# Designing a minibinder for phenylalanyl-tRNA synthetase subunit beta

The target is phenylalanyl-tRNA synthetase subunit beta from Mycoplasmatota, or possibly one domain of it.

Target sequence: MAIFFNLNSTFKNTKIVYFDTSVKKTTKTVYDDMVVFSDNDNNVHSINLLNQKVKKGEKTFGILGIKQVNKIINMLLKHNAEYTLKNLEHFVIGKIIERKVHPKSDKLFVLKVDFGNCQKQIVTNTTYTLTDKYFTFCLPGSITANGLEIVEGKVMNEESNGMLCSTESLGLEADKYPEFKDGFFNELREEQKEEYKGKVIWKIIPELINN

Starting binder: SLYYGLTKKQVKKLAFLLKAGAGFFGMTEQEVLEDPEVFNELARRFSKIFKVSEDNIKKLLRIIVQ

Modelled complex:
Amino acid sequence: MAIFFNLNSTFKNTKIVYFDTSVKKTTKTVYDDMVVFSDNDNNVHSINLLNQKVKKGEKTFGILGIKQVNKIINMLLKHNAEYTLKNLEHFVIGKIIERKVHPKSDKLFVLKVDFGNCQKQIVTNTTYTLTDKYFTFCLPGSITANGLEIVEGKVMNEESNGMLCSTESLGLEADKYPEFKDGFFNELREEQKEEYKGKVIWKIIPELINN
Amino acid sequence: SLYYGLTKKQVKKLAFLLKAGAGFFGMTEQEVLEDPEVFNELARRFSKIFKVSEDNIKKLLRIIVQ
């Protein structure tokens, strides 16, 4: 999947598509239909798509569906078959299995989050991120709706490999998703929440997918 | 006004547009501030979007990157 921004308010008929924000942007390659940002090994960070028709009222942020992603991959590989794109899952439901106060700040908390196939340490300033609760997390390689690139790193010398998603992170209106404030829909039964663990948030919020 | 002619919500939108505009040029926000051609181009476009002077936009962009 890929994350997109509609830039039409600034650059007419232009979209940015993000694949992996953890790639270091050392190389800019200009083609007639796109601009590719990559590292020196053809690992793609993002692509500017040029001459993209944008409908009135089209969202500024969203997730590209597999058909649009495959179209972009085909366009890219026609220019240079050596490009590599990762198919990352950017916004994933996880269960908090451990929560402790940060060693260096009593306003920060170190979470251990279980995604089913892996566990990640995430530092947060939130107080409601309690053990045994389920939330959506922005994972490394993602970008939020307000333009924050999420990468592996440290927060006051503790590893933090993701961030708690909010409605703002996903470009959602808080009033339309009041239950999202606690990081997962309260209407779901616990067994349903466990079934979604390790899955992308658009399994619950399909309107995040743009076609 | 307190925000050089923009509301608090508009300043948040400007901050996003700077991040996205920097991304369009393959730059960090700091690199944008240090590149007069890109900085002036973005400020001109943002001035049209928010209907405030380019000078006010430039002042806000410098504050946002701090």

All structures and outcomes here are computed predictions, and none has been measured.

## 1. p.Phe16Pro and p.Ile49Phe

Problem: In the binder's first helix, Phe16 rests against target Phe5, Ala145 and Asn146. In its third, Ile49 grazes target Ser9 and Thr10. What do proline and phenylalanine, respectively, do here?

Solution: Predicted binding is much weaker, with no reliable placement on the target, so the starting design remains the incumbent. Proline removes an aromatic contact and probably distorts the helix, though either substitution could be responsible.

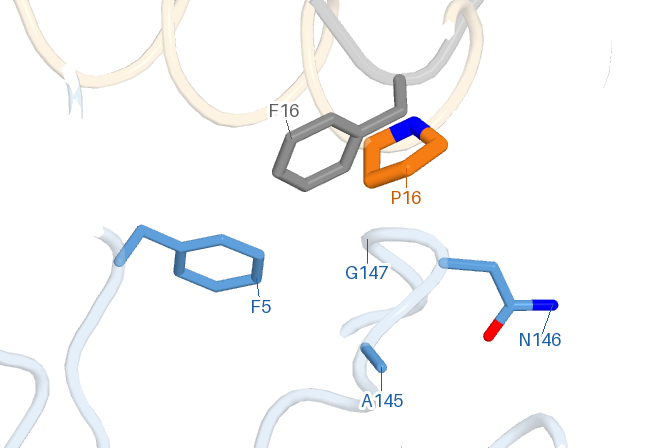
The p.Phe16Pro site near target Phe5, Ala145 and Asn146, with the old side chain gray, the new one orange and target residues blue. These views use one predicted model apiece and draw its polar contacts as dashes; the description keeps to bonds found in a majority of the models.

## 2. p.Gly23Ile and p.Leu42Thr

Problem: Binder Gly23, in helix 1, lightly contacts target Ile16, Tyr18, Phe37 and Asn48, all in strands. Binder Leu42, in helix 3, leans on target Phe11. How do two beta-branched replacements fare?

Solution: This variant is expected to be a much weaker binder, and its contacts are uncertain. Isoleucine may crowd the strands, while threonine offers Phe11 less nonpolar surface.

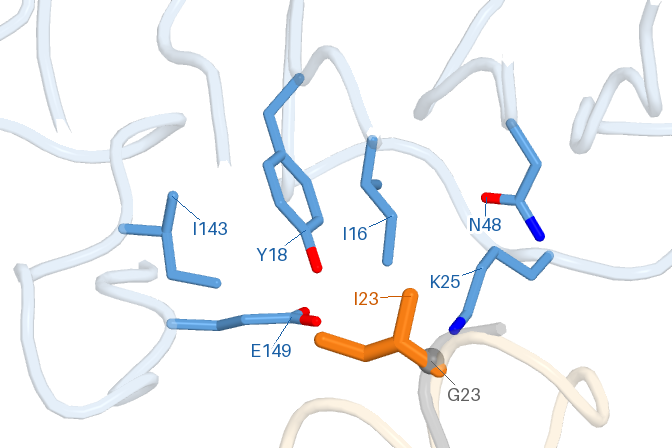
The p.Gly23Ile site beside target Ile16, Tyr18 and Asn48.

## 3. p.Lys19Leu and p.Arg45Asp

Problem: Binder Lys19, in helix 1, lies against target Gly147. Binder Arg45, in helix 3, contacts target Thr10 and Phe11 and hydrogen-bonds to the Thr10 backbone. What happens when both positive charges go?

Solution: The pair is predicted to diminish binding sharply, leaving no dependable complex. Aspartate is short and cannot donate arginine's hydrogen bond, which may contribute.

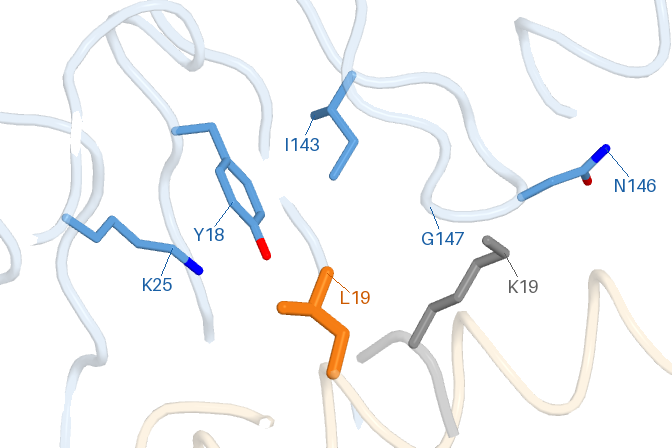
The p.Lys19Leu site with target Ile143, Asn146 and Gly147.

## 4. p.Lys19Arg and p.Leu42Ala

Problem: Binder Lys19, beside target Gly147, becomes another cation, while Leu42, against target Phe11, shrinks to alanine. How does the design respond?

Solution: The change is computed to be strongly unfavorable, and the binder's position is unresolved. Alanine's methyl group probably cannot reach Phe11 as leucine does, although arginine may carry its own cost.

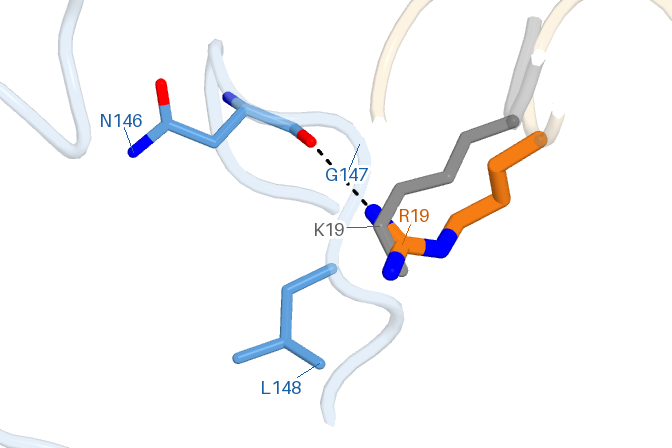
The p.Lys19Arg site near target Asn146, Gly147 and Leu148.

## 5. p.Phe24Trp and p.Leu42Val

Problem: Binder Phe24, in helix 1, nestles among target Leu7, Phe11 and Thr14 and makes a backbone hydrogen bond to target Asn48. What if its ring grows while binder Leu42, also touching Phe11, shortens?

Solution: Predicted binding is far weaker, without a trustworthy arrangement to inspect. Tryptophan may overfill the space, and valine may withdraw support from Phe11.

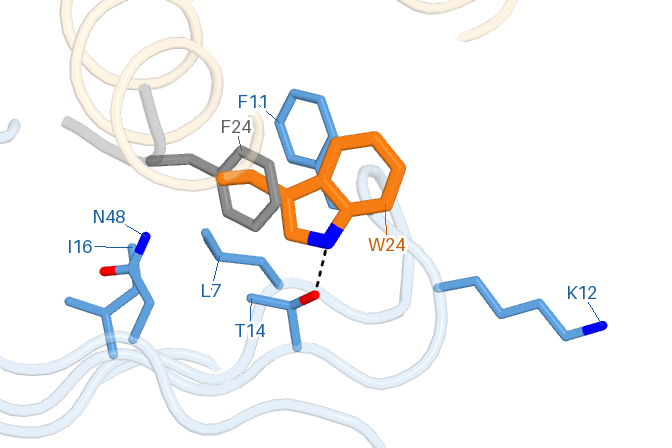
The p.Phe24Trp site among target Leu7, Phe11, Thr14 and Asn48.

## 6. p.Gly26Ser and p.Arg45Gly

Problem: Gly26, in a binder loop, brushes target Lys25 and Phe37, and binder Arg45 holds target Thr10 and Phe11. What comes of adding one side chain and deleting the other?

Solution: A much weaker binder is expected, with no clear docking. Glycine at 45 loses the side-chain contacts and may loosen helix 3; serine's share is unknown.

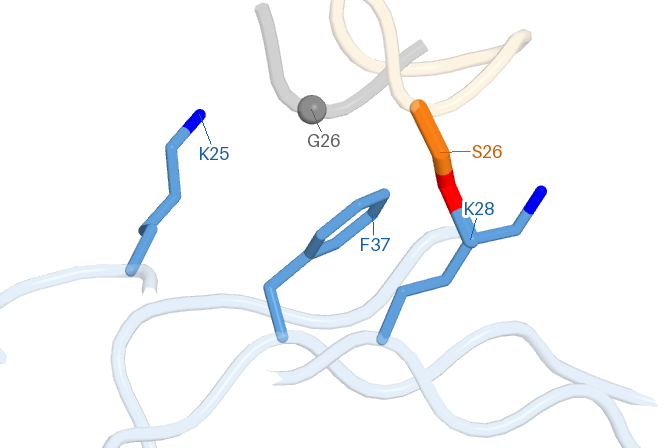
The p.Gly26Ser site near target Lys25, Lys28 and Phe37.

## 7. p.Arg45Phe and p.Ile49Glu

Problem: Binder Arg45 and Ile49 face the target loop running from Ser9 to Phe11. How does that loop receive an aromatic ring and an acid?

Solution: These substitutions are computed to be highly unfavorable, and new contacts cannot be assigned. Phenylalanine retains bulk but has no side-chain donor for the Thr10 backbone, a plausible part of the loss.

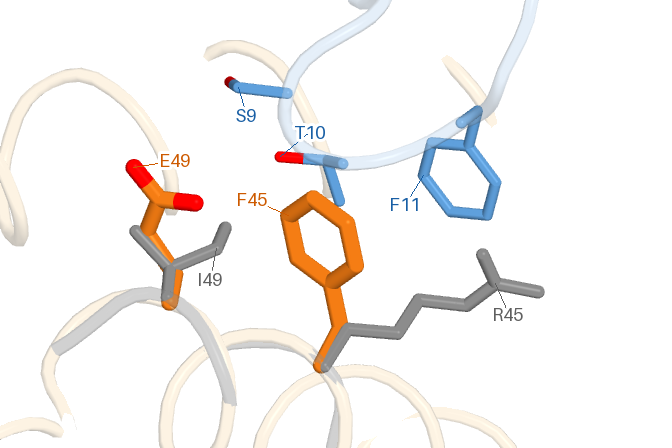
Substitutions p.Arg45Phe and p.Ile49Glu, overlaid on the incumbent's pose, with target Ser9, Thr10 and Phe11.

## 8. p.Lys19Arg and p.Arg45Lys

Problem: Binder Lys19 meets target Gly147, and binder Arg45 meets target Thr10 and Phe11. What if they trade identities, preserving charge?

Solution: Predicted binding is weaker, though by less than in the preceding variants. The geometry is again uncertain. Charge alone appears insufficient, so side-chain shape or hydrogen bonding probably matters at one or both sites.

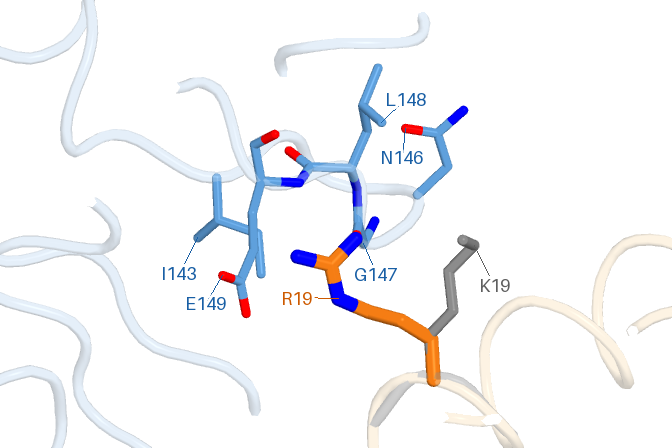
Substitution p.Lys19Arg, overlaid on the incumbent's pose, near target Asn146, Gly147 and Leu148.

## 9. p.Phe16Met and p.Phe25Met

Problem: In binder helix 1, Phe16 contacts target Phe5, Ala145 and Asn146, while Phe25 contacts target Phe11. What does methionine do at both positions?

Solution: It is predicted to diminish binding greatly, and no convincing complex emerges. Methionine is nonpolar but flexible, so the target's phenylalanines may prefer flat, rigid partners.

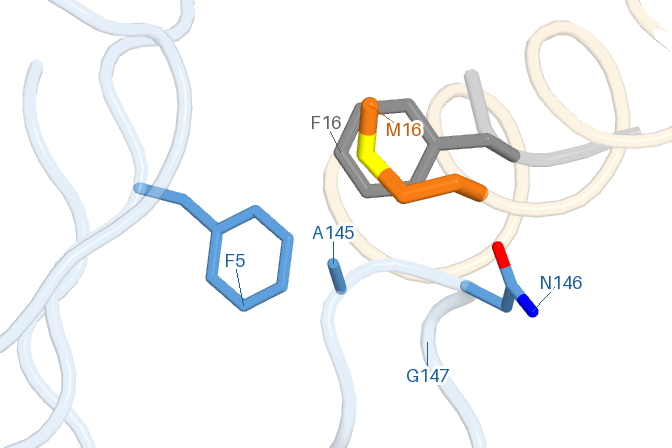
The p.Phe16Met site facing target Phe5, Ala145 and Asn146.

## 10. p.Phe16Leu and p.Phe24Val

Problem: Binder Phe16 covers the patch around target Phe5, and binder Phe24 sits by target Leu7, Phe11 and Thr14. How do branched aliphatic residues compare?

Solution: The variant is expected to bind much more weakly, with its placement in doubt. The smaller side chains probably leave gaps in one or both patches.

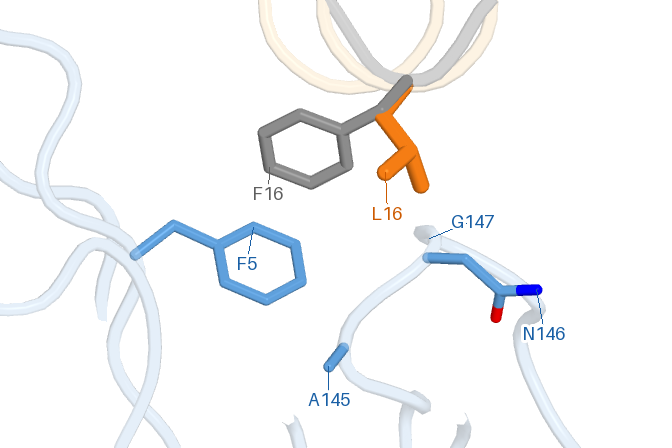
Substitution p.Phe16Leu, overlaid on the incumbent's pose, with target Phe5, Ala145 and Asn146.

## 11. p.Gly26Leu and p.Arg45Phe

Problem: Binder Gly26 skims target Lys25 and Phe37, and binder Arg45 bonds to the target's Thr10 backbone. What if both become large and hydrophobic?

Solution: The combination is computed to be very unfavorable and yields no reliable interface. The missing arginine hydrogen bond is again a suspect, and leucine may restrict the binder's loop.

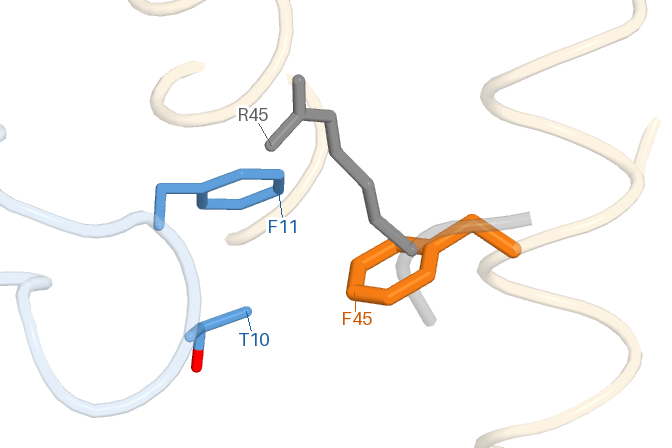
The p.Arg45Phe site beside target Thr10 and Phe11.

## 12. p.Gly21Glu and p.Phe24Met

Problem: In binder helix 1, Gly21 just reaches target Phe11, which binder Phe24 contacts more fully. What follows from glutamate and methionine here?

Solution: Predicted binding is much weaker, and the contacts are unresolved. Glutamate may force charge and bulk into a nonpolar cluster just as methionine takes a ring away.

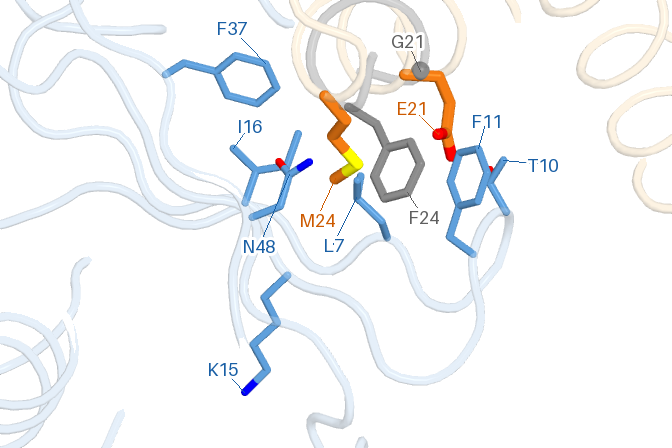
Substitutions p.Phe24Met and p.Gly21Glu, overlaid on the incumbent's pose, near target Leu7, Phe11 and Asn48.

## 13. p.Lys19Thr and p.Phe24Ile

Problem: Binder Lys19 reaches target Gly147, and binder Phe24 reaches target Leu7, Phe11 and Thr14. How does helix 1 fare with threonine and isoleucine?

Solution: They are predicted to diminish binding substantially, with no settled binding mode. Both are shorter and beta-branched, so lost reach and a less stable helix are plausible causes.

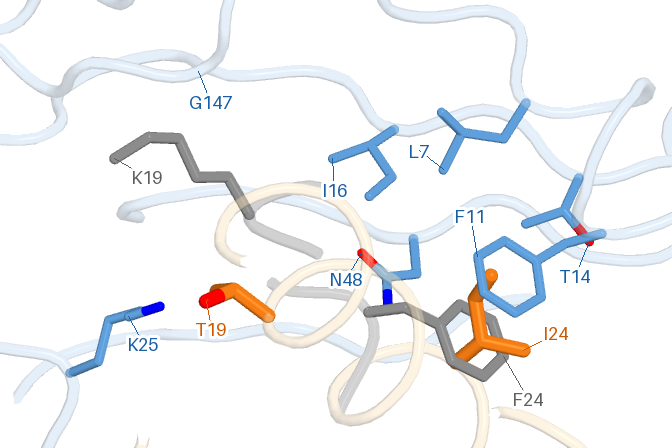
Substitutions p.Phe24Ile and p.Lys19Thr with target Leu7, Phe11, Thr14 and Gly147.

## 14. p.Gly23Ala and p.Glu37Ser

Problem: Binder Gly23 grazes target Ile16, Tyr18, Phe37 and Asn48, while Glu37, in binder helix 3, has no consistent target partner. What do alanine and serine change?

Solution: Predicted binding is stronger, and this variant becomes the incumbent, carrying both substitutions forward. Ala23 keeps the same light contacts and Ser37 gains no steady ones, so contacts do not explain the improvement. Alanine may stabilize helix 1, but its effect cannot be separated from serine's.

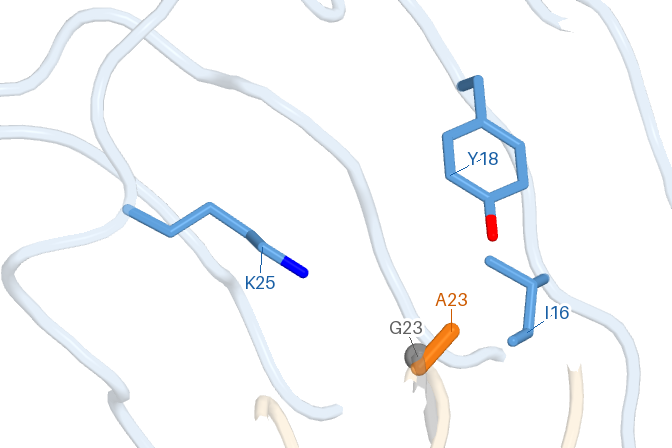
The p.Gly23Ala site near target Ile16, Tyr18 and Lys25.

## 15. p.Ala23Ile and p.Phe24Leu

Problem: The incumbent's Ala23 brushes the target strands, and its Phe24 contacts target Leu7, Phe11 and Thr14. What if the first grows and the second shrinks?

Solution: This is expected to be a far weaker binder, with no credible placement, and the incumbent stands. Isoleucine at 23 again accompanies a loss, perhaps through crowding, though removing the Phe24 ring could suffice.

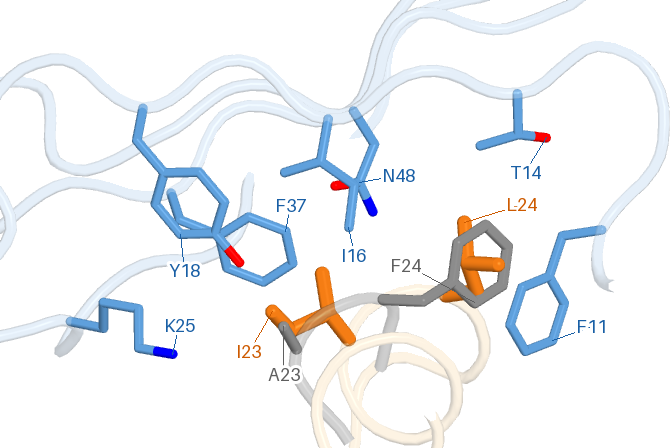
Substitutions p.Phe24Leu and p.Ala23Ile with target Phe11, Ile16, Tyr18 and Asn48.

## 16. p.Leu17Thr and p.Phe24Gln

Problem: In binder helix 1, Leu17 has glancing contact with target Ser9 and Thr10, and Phe24 lies against target Leu7, Phe11 and Thr14. How do polar replacements behave?

Solution: They are computed to be strongly unfavorable, leaving the interface undefined. Burying glutamine's amide beside Leu7 and Phe11 would probably sacrifice hydrogen bonds to water for little return.

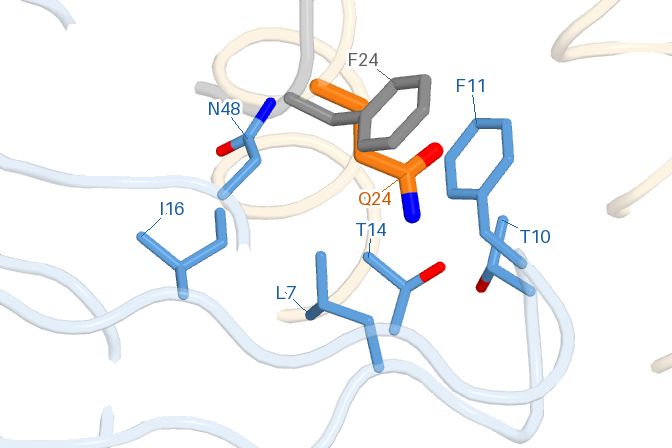
Substitution p.Phe24Gln, overlaid on the incumbent's pose, among target Leu7, Phe11 and Thr14.

## 17. p.Leu42Phe and p.Arg45Pro

Problem: Binder Leu42 and Arg45 both touch target Phe11, with Arg45 also bonding to target Thr10. What do phenylalanine and proline bring?

Solution: Predicted binding is far weaker, and the binder cannot be placed with assurance. Proline likely disrupts helix 3 while removing the hydrogen bond, obscuring any effect of the new ring.

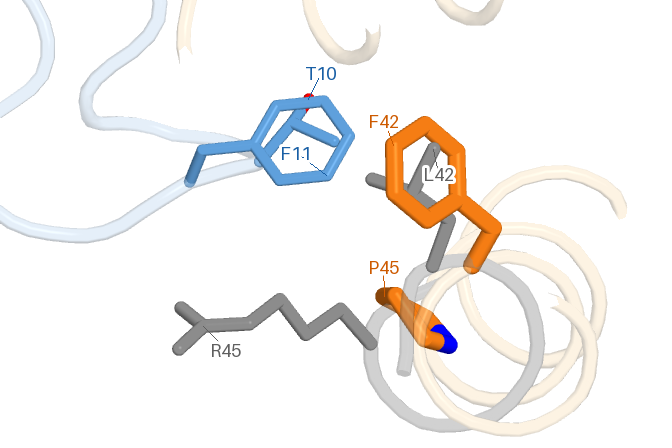
Substitutions p.Arg45Pro and p.Leu42Phe beside target Thr10 and Phe11.

## 18. p.Ala20Met and p.Met27Lys

Problem: Binder Ala20, in helix 1, only just meets target Leu7 and Ile16. Met27, in a binder loop, makes no lasting target contact. What happens with methionine at 20 and lysine at 27?

Solution: The pair is predicted to boost binding greatly, and both substitutions join the incumbent. Met20 settles against target Phe5 and Leu7, and binder Phe46 gains contact with target Thr10. Lys27 has no steady target partner. Methionine probably fills nonpolar space beyond alanine's reach, although lysine could also help by suiting an exposed loop.

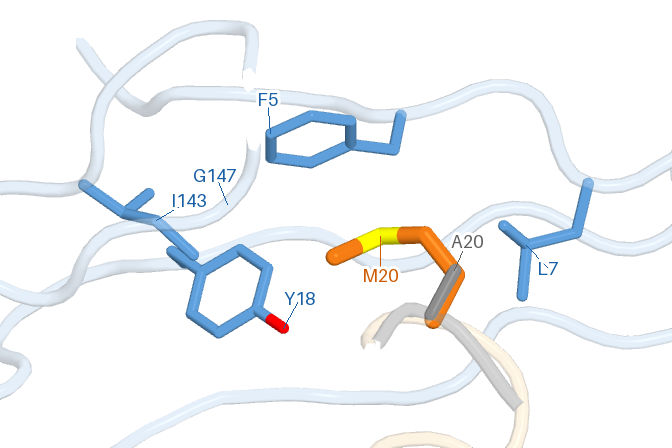
The p.Ala20Met site with target Phe5, Leu7, Tyr18 and Ile143.

## The resulting design

The best design overall carries p.Ala20Met, p.Gly23Ala, p.Met27Lys and p.Glu37Ser. It is expected to be a much stronger binder than the start, and its interface is modelled with confidence.

Final binder: SLYYGLTKKQVKKLAFLLKMGAAFFGKTEQEVLEDPSVFNELARRFSKIFKVSEDNIKKLLRIIVQ

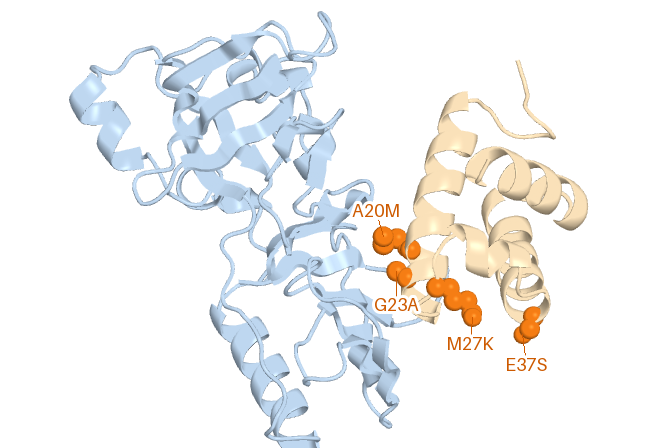
The whole final complex, with the target pale blue, the binder pale orange and side chains that differ from the start as orange spheres.

## What this target wants from a binder

The predictions favor a largely nonpolar face on binder helix 1. Phe16 meets target Phe5, Thr60 and Asn146, and the long Met20 reaches target Phe5 and Leu7. Phe24 fits among target Leu7, Phe11 and Thr14, with a backbone hydrogen bond to target Asn48. Alongside them, the favored design keeps Lys19 against target Gly147 and a small alanine at 23, facing the target strands.

The target's Thr10 and Phe11 form the other focus. Binder Phe25 and Leu42 supply nonpolar surface for Phe11, as binder Phe46 and Ile49 do for Thr10. Binder Arg45 touches both and hydrogen-bonds to the Thr10 backbone.

Because substitutions come in pairs, single-position preferences remain inferences. Still, every variant replacing binder Phe16, Lys19, Phe24, Leu42 or Arg45 has weaker predicted binding, even when the replacement is conservative. The predictions favor keeping those residues and avoiding proline in the contacting helices, bulk at position 23, and new polar or acidic side chains in the cluster around target Phe11.